Biochemist: The target is a rhodanese domain-containing protein from Spirosomataceae: MKEEITEIELSELEEFLKDPEAALVDVRESWEFRDFNIGGINVPAHLLNEHIHILEGYKKLVIACSNGTRSSILARVFKKKLPEAAIYHLSEGVF

The starting design is a 91-residue minibinder: SNLLKIKRLPLENPKEVLFELVDGKGNENYIEIDFGARPPTVRLWIEEQEKLHEFKVSKKNAYEVLRIVEENDGKITIEELYRIIEELAKQ

Predicted starting complex, target first:
């Protein structure tokens, strides 16, 4: 089927998040999130298994990190773990 | 089988290469080679561990990882690939 993850630009994020069933997921470390973030739910990559359940209620998730690189793999991981959700990738990261 | 079926996945960034690595148990592993990072960086998702491994490598060794992945479809296990990348990262 479709092997690509749908990309979202930063300029599109505000409109995306107006949907109450959508969320931004920041996969950076907790200290990075505390230092700077653009909102959303922090799910550090190394703690994914412990936190994945808090995302089960959302229908649309955009996955982001600092520059997009880490989240590219993790977006695909999220797609497998949360098959009922539409998974998007924030290509520019949070910076 | 523990041998990986290897499939290159499309990415928009030409400085990155991504592969899906599926074993006979149905584990979906991924390797990404980021030639644009300073230093170049290899990221390996191992599903059985639920862990994303990150290795900083020389540019030469990033290309060596790429060659190994491209040439070993059906010929290498995730454990062997991990060991090779780990060793290259120590150079």
């Amino acid at each position: 089927m479709k092997e690509e993850i749908t990309e979202i630009e930063l300029s599109e994020l505000e409109e995306f998040l107006k949907d109450p069933e959508a969320a931004l997921v920041d996969v950076r470390e907790s200290w990075e999130f505390r230092d700077f973030n653009i909102g959303g739910i922090n799910v550090p990559a190394h703690l994914l298994n412990e936190h994945i359940h808090i995302l089960e209620g959302y229908k649309k998730l955009v996955i982001a990190c600092s520059n997009g690189t880490r989240s590219s793999i993790l977006a695909r991981v999220f797609k497998k773990k949360l098959p009922e959700a539409a998974i998007y990738h924030l290509s520019e990261g949070v910076f | 089988s523990n041998l990986l079926k290897i499939k290159r996945l499309p990415l928009e960034n030409p400085k990155e290469v991504l592969f899906e690595l599926v074993d006979g148990k149905g584990n979906e592993n991924y390797i990404e080679i980021d030639f644009g990072a300073r230093p170049p960086t290899v990221r390996l998702w191992i599903e059985e561990q639920e862990k994303l491994h990150e290795f900083k490598v020389s540019k030469k060794n990033a290309y060596e990882v790429l060659r190994i992945v491209e040439e070993n479809d059906g010929k290498i296990t995730i454990e062997e690939l991990y060991r090779i990348i780990e060793e290259l990262a120590k150079q």

How does it sit?

Structural biologist: Its strands lie across a target helix, with binder Leu18, Tyr30 and Trp45 covering target Ile73, Leu74, Arg76 and Val77. Binder Glu47 and Glu50 form salt bridges with target Lys80 and Lys81. All structures and binding changes here are predictions, not measurements.

Biochemist: Binder Glu32, on the third strand, rests against target Ile73. How would you rate Glu32→Trp?

Structural biologist: Very harmful, by prediction. The binder has no reliable placement any more, perhaps because the bulky indole cannot fit between sheet and helix. Glu32 stays.

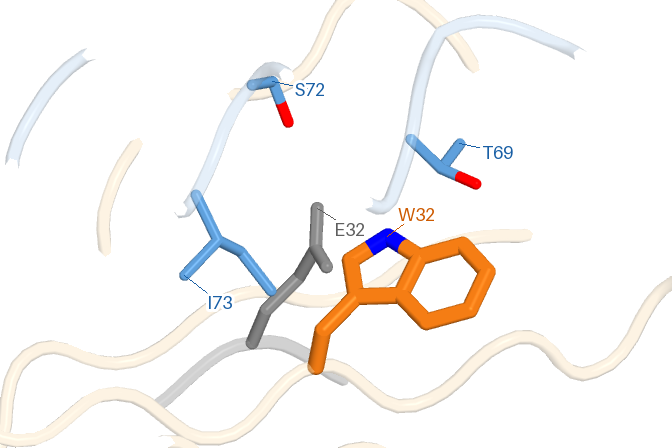
Glu32→Trp near target Thr69, Ser72 and Ile73, with the old side chain gray, the new one orange and target residues blue. Here and below, any dashes link polar atoms that lie close in one sampled model; the text goes by what most predictions agree on, which may be fewer bonds.

Biochemist: Binder Arg43, on the fourth strand, only grazes target Thr69, Arg70 and Ile73. Say we make Arg43→Met: gain, loss or no real change?

Structural biologist: A predicted gain, so this becomes the best design so far. Met43 lies against target Arg70, and binder Asp34 gains a hydrogen bond to target Thr69. Methionine probably lets the strand approach Arg70 without charge repulsion.

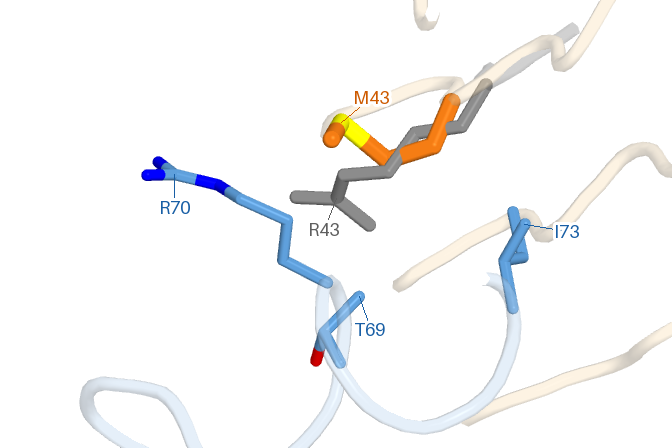
Arg43→Met near target Thr69, Arg70 and Ile73.

Biochemist: Binder Lys7, on the first strand, forms a salt bridge with target Glu3. Does Lys7→Arg enhance affinity over the best design so far?

Structural biologist: No, predicted affinity is comparable, so Lys7 stays. Arginine makes no lasting target contact, suggesting that bridge contributes little.

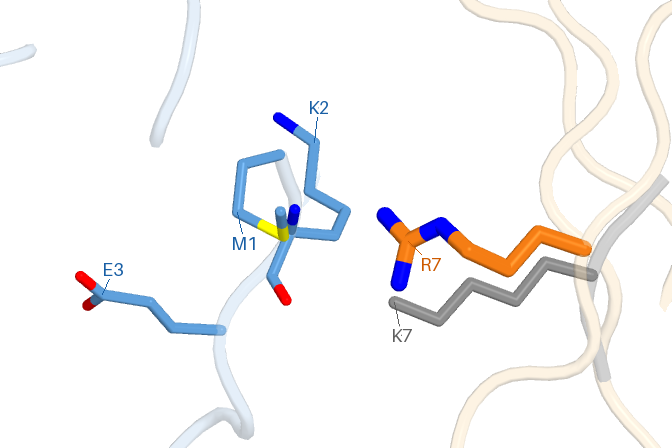
Lys7→Arg near target Met1, Lys2 and Glu3.

Biochemist: Binder Glu32 now touches target Thr69 and Ile73. Your rating for Glu32→Ser?

Structural biologist: Most likely neutral, and not kept. Serine still touches Ile73, while binder Glu16 shifts its hydrogen bond from target Thr69 to Ser72. Glutamate's length seems dispensable at position 32.

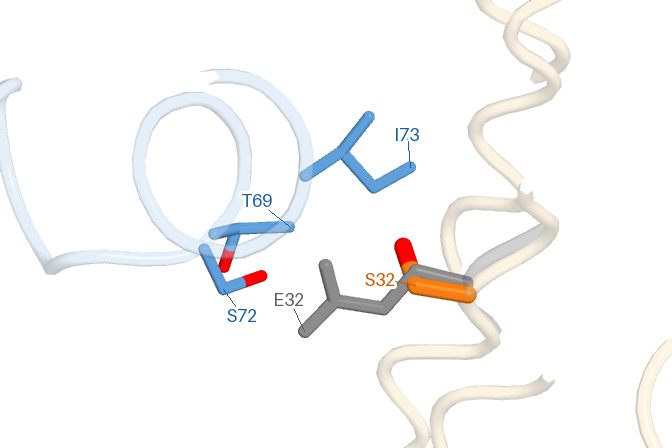
Glu32→Ser near target Thr69, Ser72 and Ile73.

Biochemist: Suppose Lys7→Leu removes the binder charge paired with target Glu3. Does binding rise, fall or hold?

Structural biologist: It is predicted to hold, and Lys7 stays. Leucine finds no stable partner, while binder Glu20 and Glu28 gain salt bridges to target Lys2, possibly compensating.

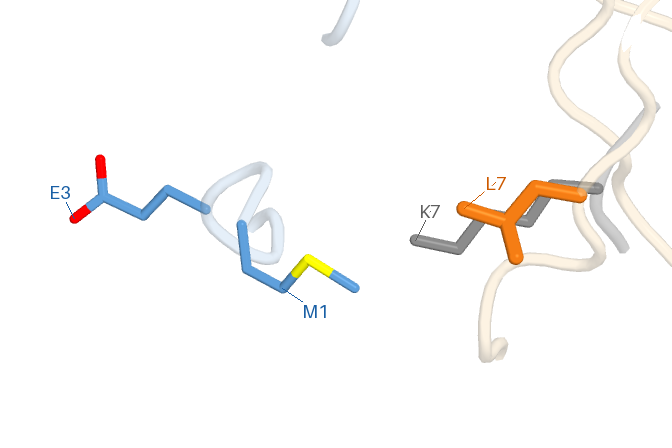
Lys7→Leu near target Met1 and Glu3.

Biochemist: Binder Glu50, on the fifth strand, hydrogen-bonds to target Asn49 and pairs with Lys81. Does Glu50→Asp bind more tightly?

Structural biologist: No, about equally in the predictions, so Glu50 remains. The shorter acid keeps both interactions and also nestles against Asn49, so either length apparently reaches.

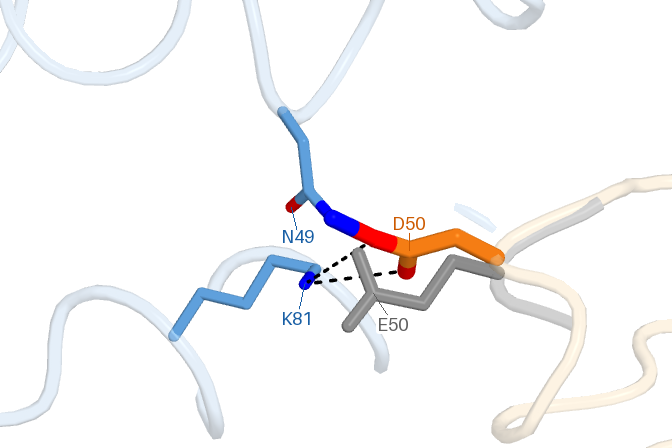
Glu50→Asp near target Asn49 and Lys81.

Biochemist: Binder Glu16, on the second strand, hydrogen-bonds to target Thr69. How does Glu16→Arg rate?

Structural biologist: Strongly beneficial, as computed, and it is carried forward. Arg16 hydrogen-bonds to the backbone of target Asn67 and Ser91, lies over Gly68 and forms a salt bridge with Glu92. Its long, positive side chain probably suits these loops by reaching both backbone oxygens and an acid. Binder Asn13 and Glu32 also gain hydrogen bonds to target Glu92 and Ser72, respectively.

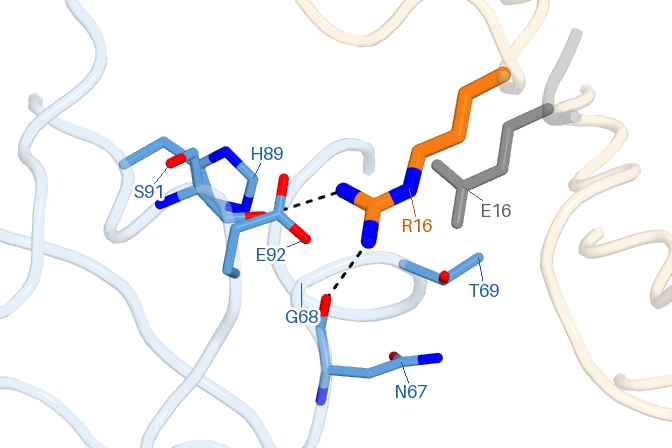
Glu16→Arg near target Asn67, Gly68, Thr69, Ser91 and Glu92.

Biochemist: So binder Glu32 now bonds to target Ser72 and touches Ile73. With Glu32→Ala, gain, loss or no real change?

Structural biologist: A predicted gain, and it joins the best design so far. Alanine gives up the hydrogen bond but still meets Ile73. A small nonpolar group may suit this spot better than polar glutamate or serine, or bulky tryptophan, although serine was assessed before Arg16 arrived. Elsewhere, binder Lys7 and Leu9 leave target Glu3, and binder Glu12 gains a backbone hydrogen bond to target Glu7.

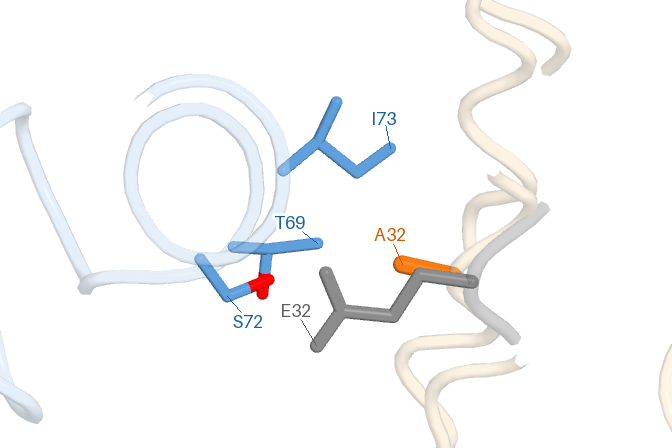
Glu32→Ala near target Thr69, Ser72 and Ile73.

Biochemist: Binder Met43 leans on target Arg70. How would you judge Met43→Tyr?

Structural biologist: Most likely neutral, so Met43 stays. Tyrosine touches target Thr69 as well as Arg70, but binder Arg16 loses a hydrogen bond to Thr69 and binder Leu52 leaves target Leu74. Gains and losses may cancel.

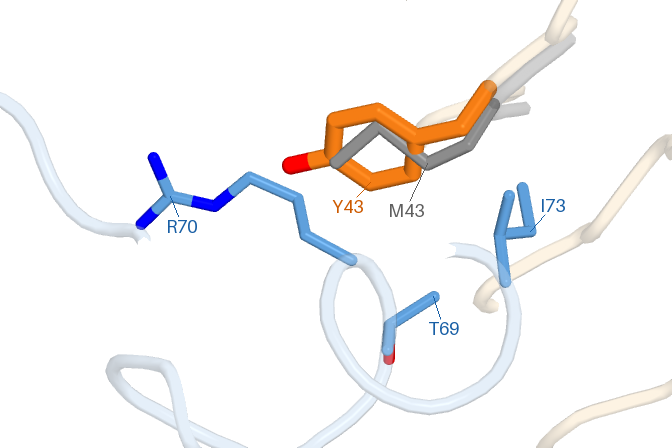
Met43→Tyr near target Thr69, Arg70 and Ile73.

Biochemist: Pro10, in a binder loop, just brushes target Glu4 and Arg76. Say the swap is Pro10→Val: better, worse or similar?

Structural biologist: Similar, by prediction, and Pro10 stays. Valine has no persistent target contact. Binder Glu12 loses both its bond to target Glu7 and its unfavorable proximity to Glu9, perhaps an even trade.

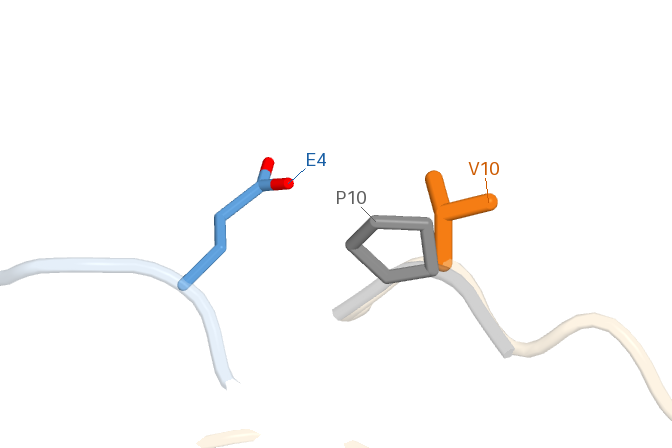
Pro10→Val near target Glu4.

Biochemist: In that loop, binder Glu12 touches target Glu7 and bonds to it through the backbone, but its charge sits near both Glu7 and Glu9. Does Glu12→Arg raise affinity?

Structural biologist: No, computed affinity is comparable, so Glu12 remains. Arginine keeps the backbone bond, adds another hydrogen bond to Glu7 and forms a salt bridge with Glu9. These attractive contacts don't explain the flat result.

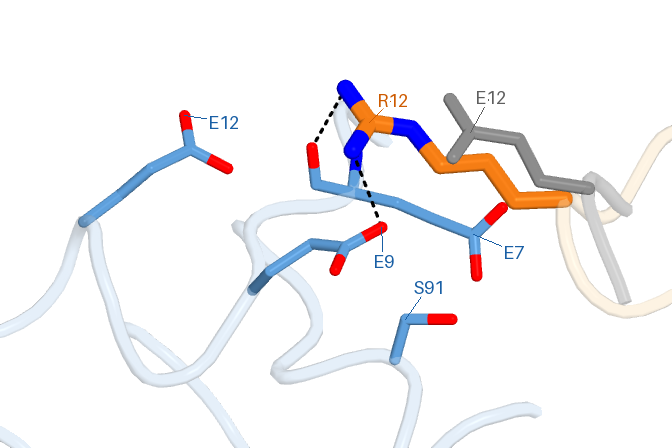
Binder Glu12→Arg near target Glu7, Glu9 and Ser91.

Biochemist: Binder Arg16 engages target Asn67, Gly68, Thr69, Ser91 and Glu92. Rate the reversal, Arg16→Glu.

Structural biologist: Predicted to be very harmful, so Arg16 stays. Glutamate touches Thr69 and hydrogen-bonds to target Ser72, but the loop contacts vanish, and binder Asn13 lets go of Glu92. An acid cannot donate those backbone hydrogen bonds or pair with Glu92, which probably explains the drop.

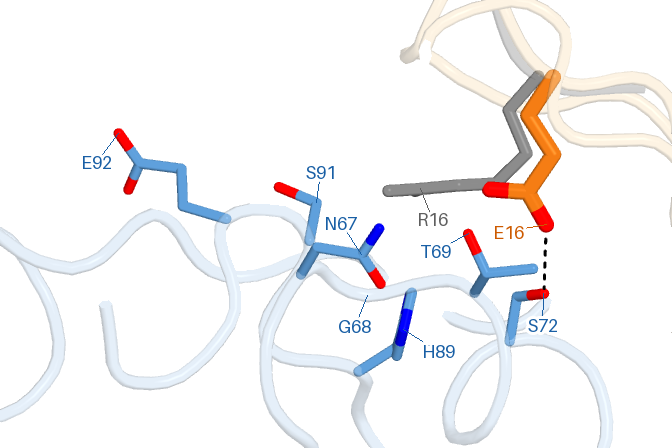
Arg16→Glu near target Asn67, Thr69, Ser72, Ser91 and Glu92.

Biochemist: Binder Ile31, on the third strand, hardly reaches target Ile73. If the step is Ile31→Val, gain, loss or neither?

Structural biologist: Neither, as modelled, and Ile31 stays. Valine's contact is just as marginal, so the missing methyl group probably matters little.

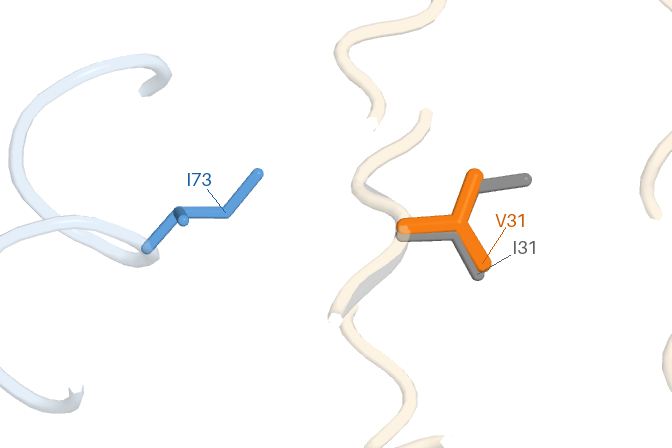
Ile31→Val near target Ile73.

Biochemist: Binder Glu12 still bonds to target Glu7, close to Glu9. Does Glu12→Pro improve binding?

Structural biologist: No, predicted binding is much the same, so Glu12 stays. Proline still touches Glu7 but loses both the hydrogen bond and the charge repulsion, which may offset each other.

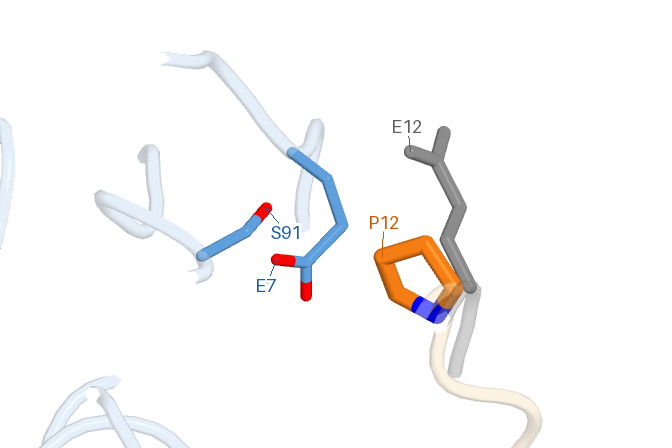
Glu12→Pro near target Glu7 and Ser91.

Biochemist: Tyr63, in the binder's first helix, has no regular target contact. Your verdict on Tyr63→Glu?

Structural biologist: Expected to be neutral, and not kept. Glutamate makes none either, presumably because this position lies outside the interface.

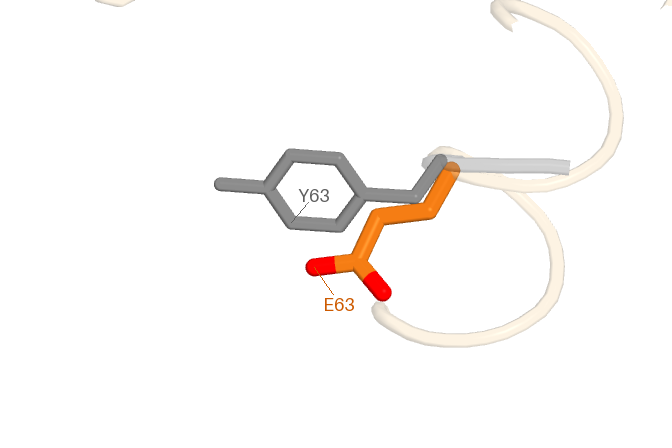
Tyr63→Glu, with no target residue close enough to draw.

Biochemist: Glu47, in a binder loop, pairs with target Lys80. Suppose we make Glu47→Asp: gain, loss or no real change?

Structural biologist: No real change is predicted, so Glu47 stays. Aspartate keeps the salt bridge, suggesting that length is not critical here.

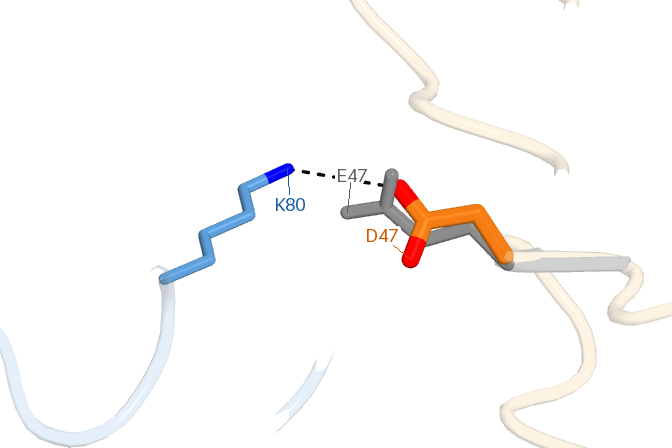
Glu47→Asp near target Lys80.

Biochemist: Binder Glu28, on the third strand, lies against target Lys80 and forms a salt bridge with it. Does Glu28→Phe enhance affinity?

Structural biologist: No, modelled affinity is comparable, and Glu28 stays. The ring rests on Lys80, but the bridges from binder positions 28 and 47 both disappear. Nonpolar contact may compensate, or those bridges may be worth little.

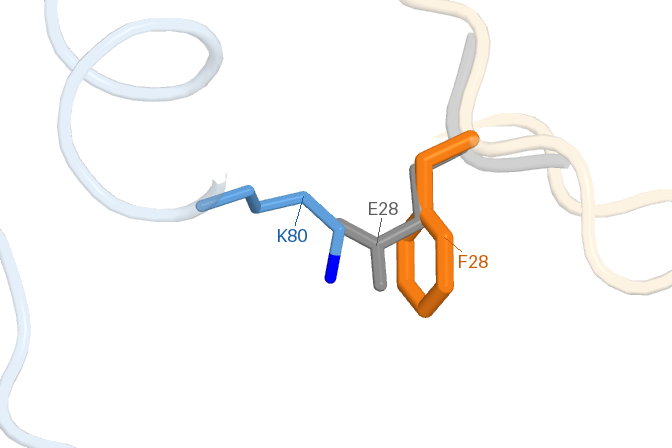
Glu28→Phe near target Lys80.

Biochemist: Which design comes out best overall?

Structural biologist: The one carrying Arg43→Met, Glu16→Arg and Glu32→Ala. It has a confidently modelled interface and is predicted to bind far better than the start: SNLLKIKRLPLENPKRVLFELVDGKGNENYIAIDFGARPPTVMLWIEEQEKLHEFKVSKKNAYEVLRIVEENDGKITIEELYRIIEELAKQ

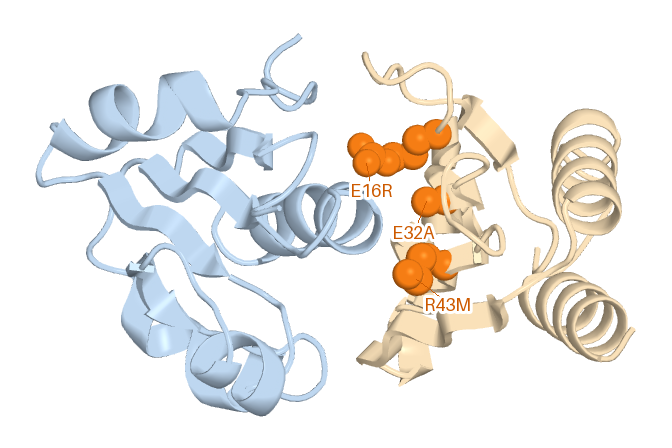
The final complex, with the target pale blue, the binder pale orange and side chains that differ from the start as orange spheres.

Biochemist: What does this target want from a binder?

Structural biologist: Above all, the predictions favor arginine at binder position 16, reaching target Glu92 and the backbone of Asn67 and Ser91. They also favor small, nonpolar alanine at 32 against target Ile73, and an uncharged side chain at 43, methionine or tyrosine, against target Arg70.

Binder Leu18, Tyr30, Trp45 and Leu52 cover the target helix, while Asn13 and Asp34 supply hydrogen bonds, though no swap tests them. Either acid serves at binder positions 47 and 50, opposite the target's lysines, and the swaps at 7, 10, 12 and 28 make little predicted difference. The choices to avoid are glutamate at 16, tryptophan's bulk at 32 and, less severely, arginine at 43.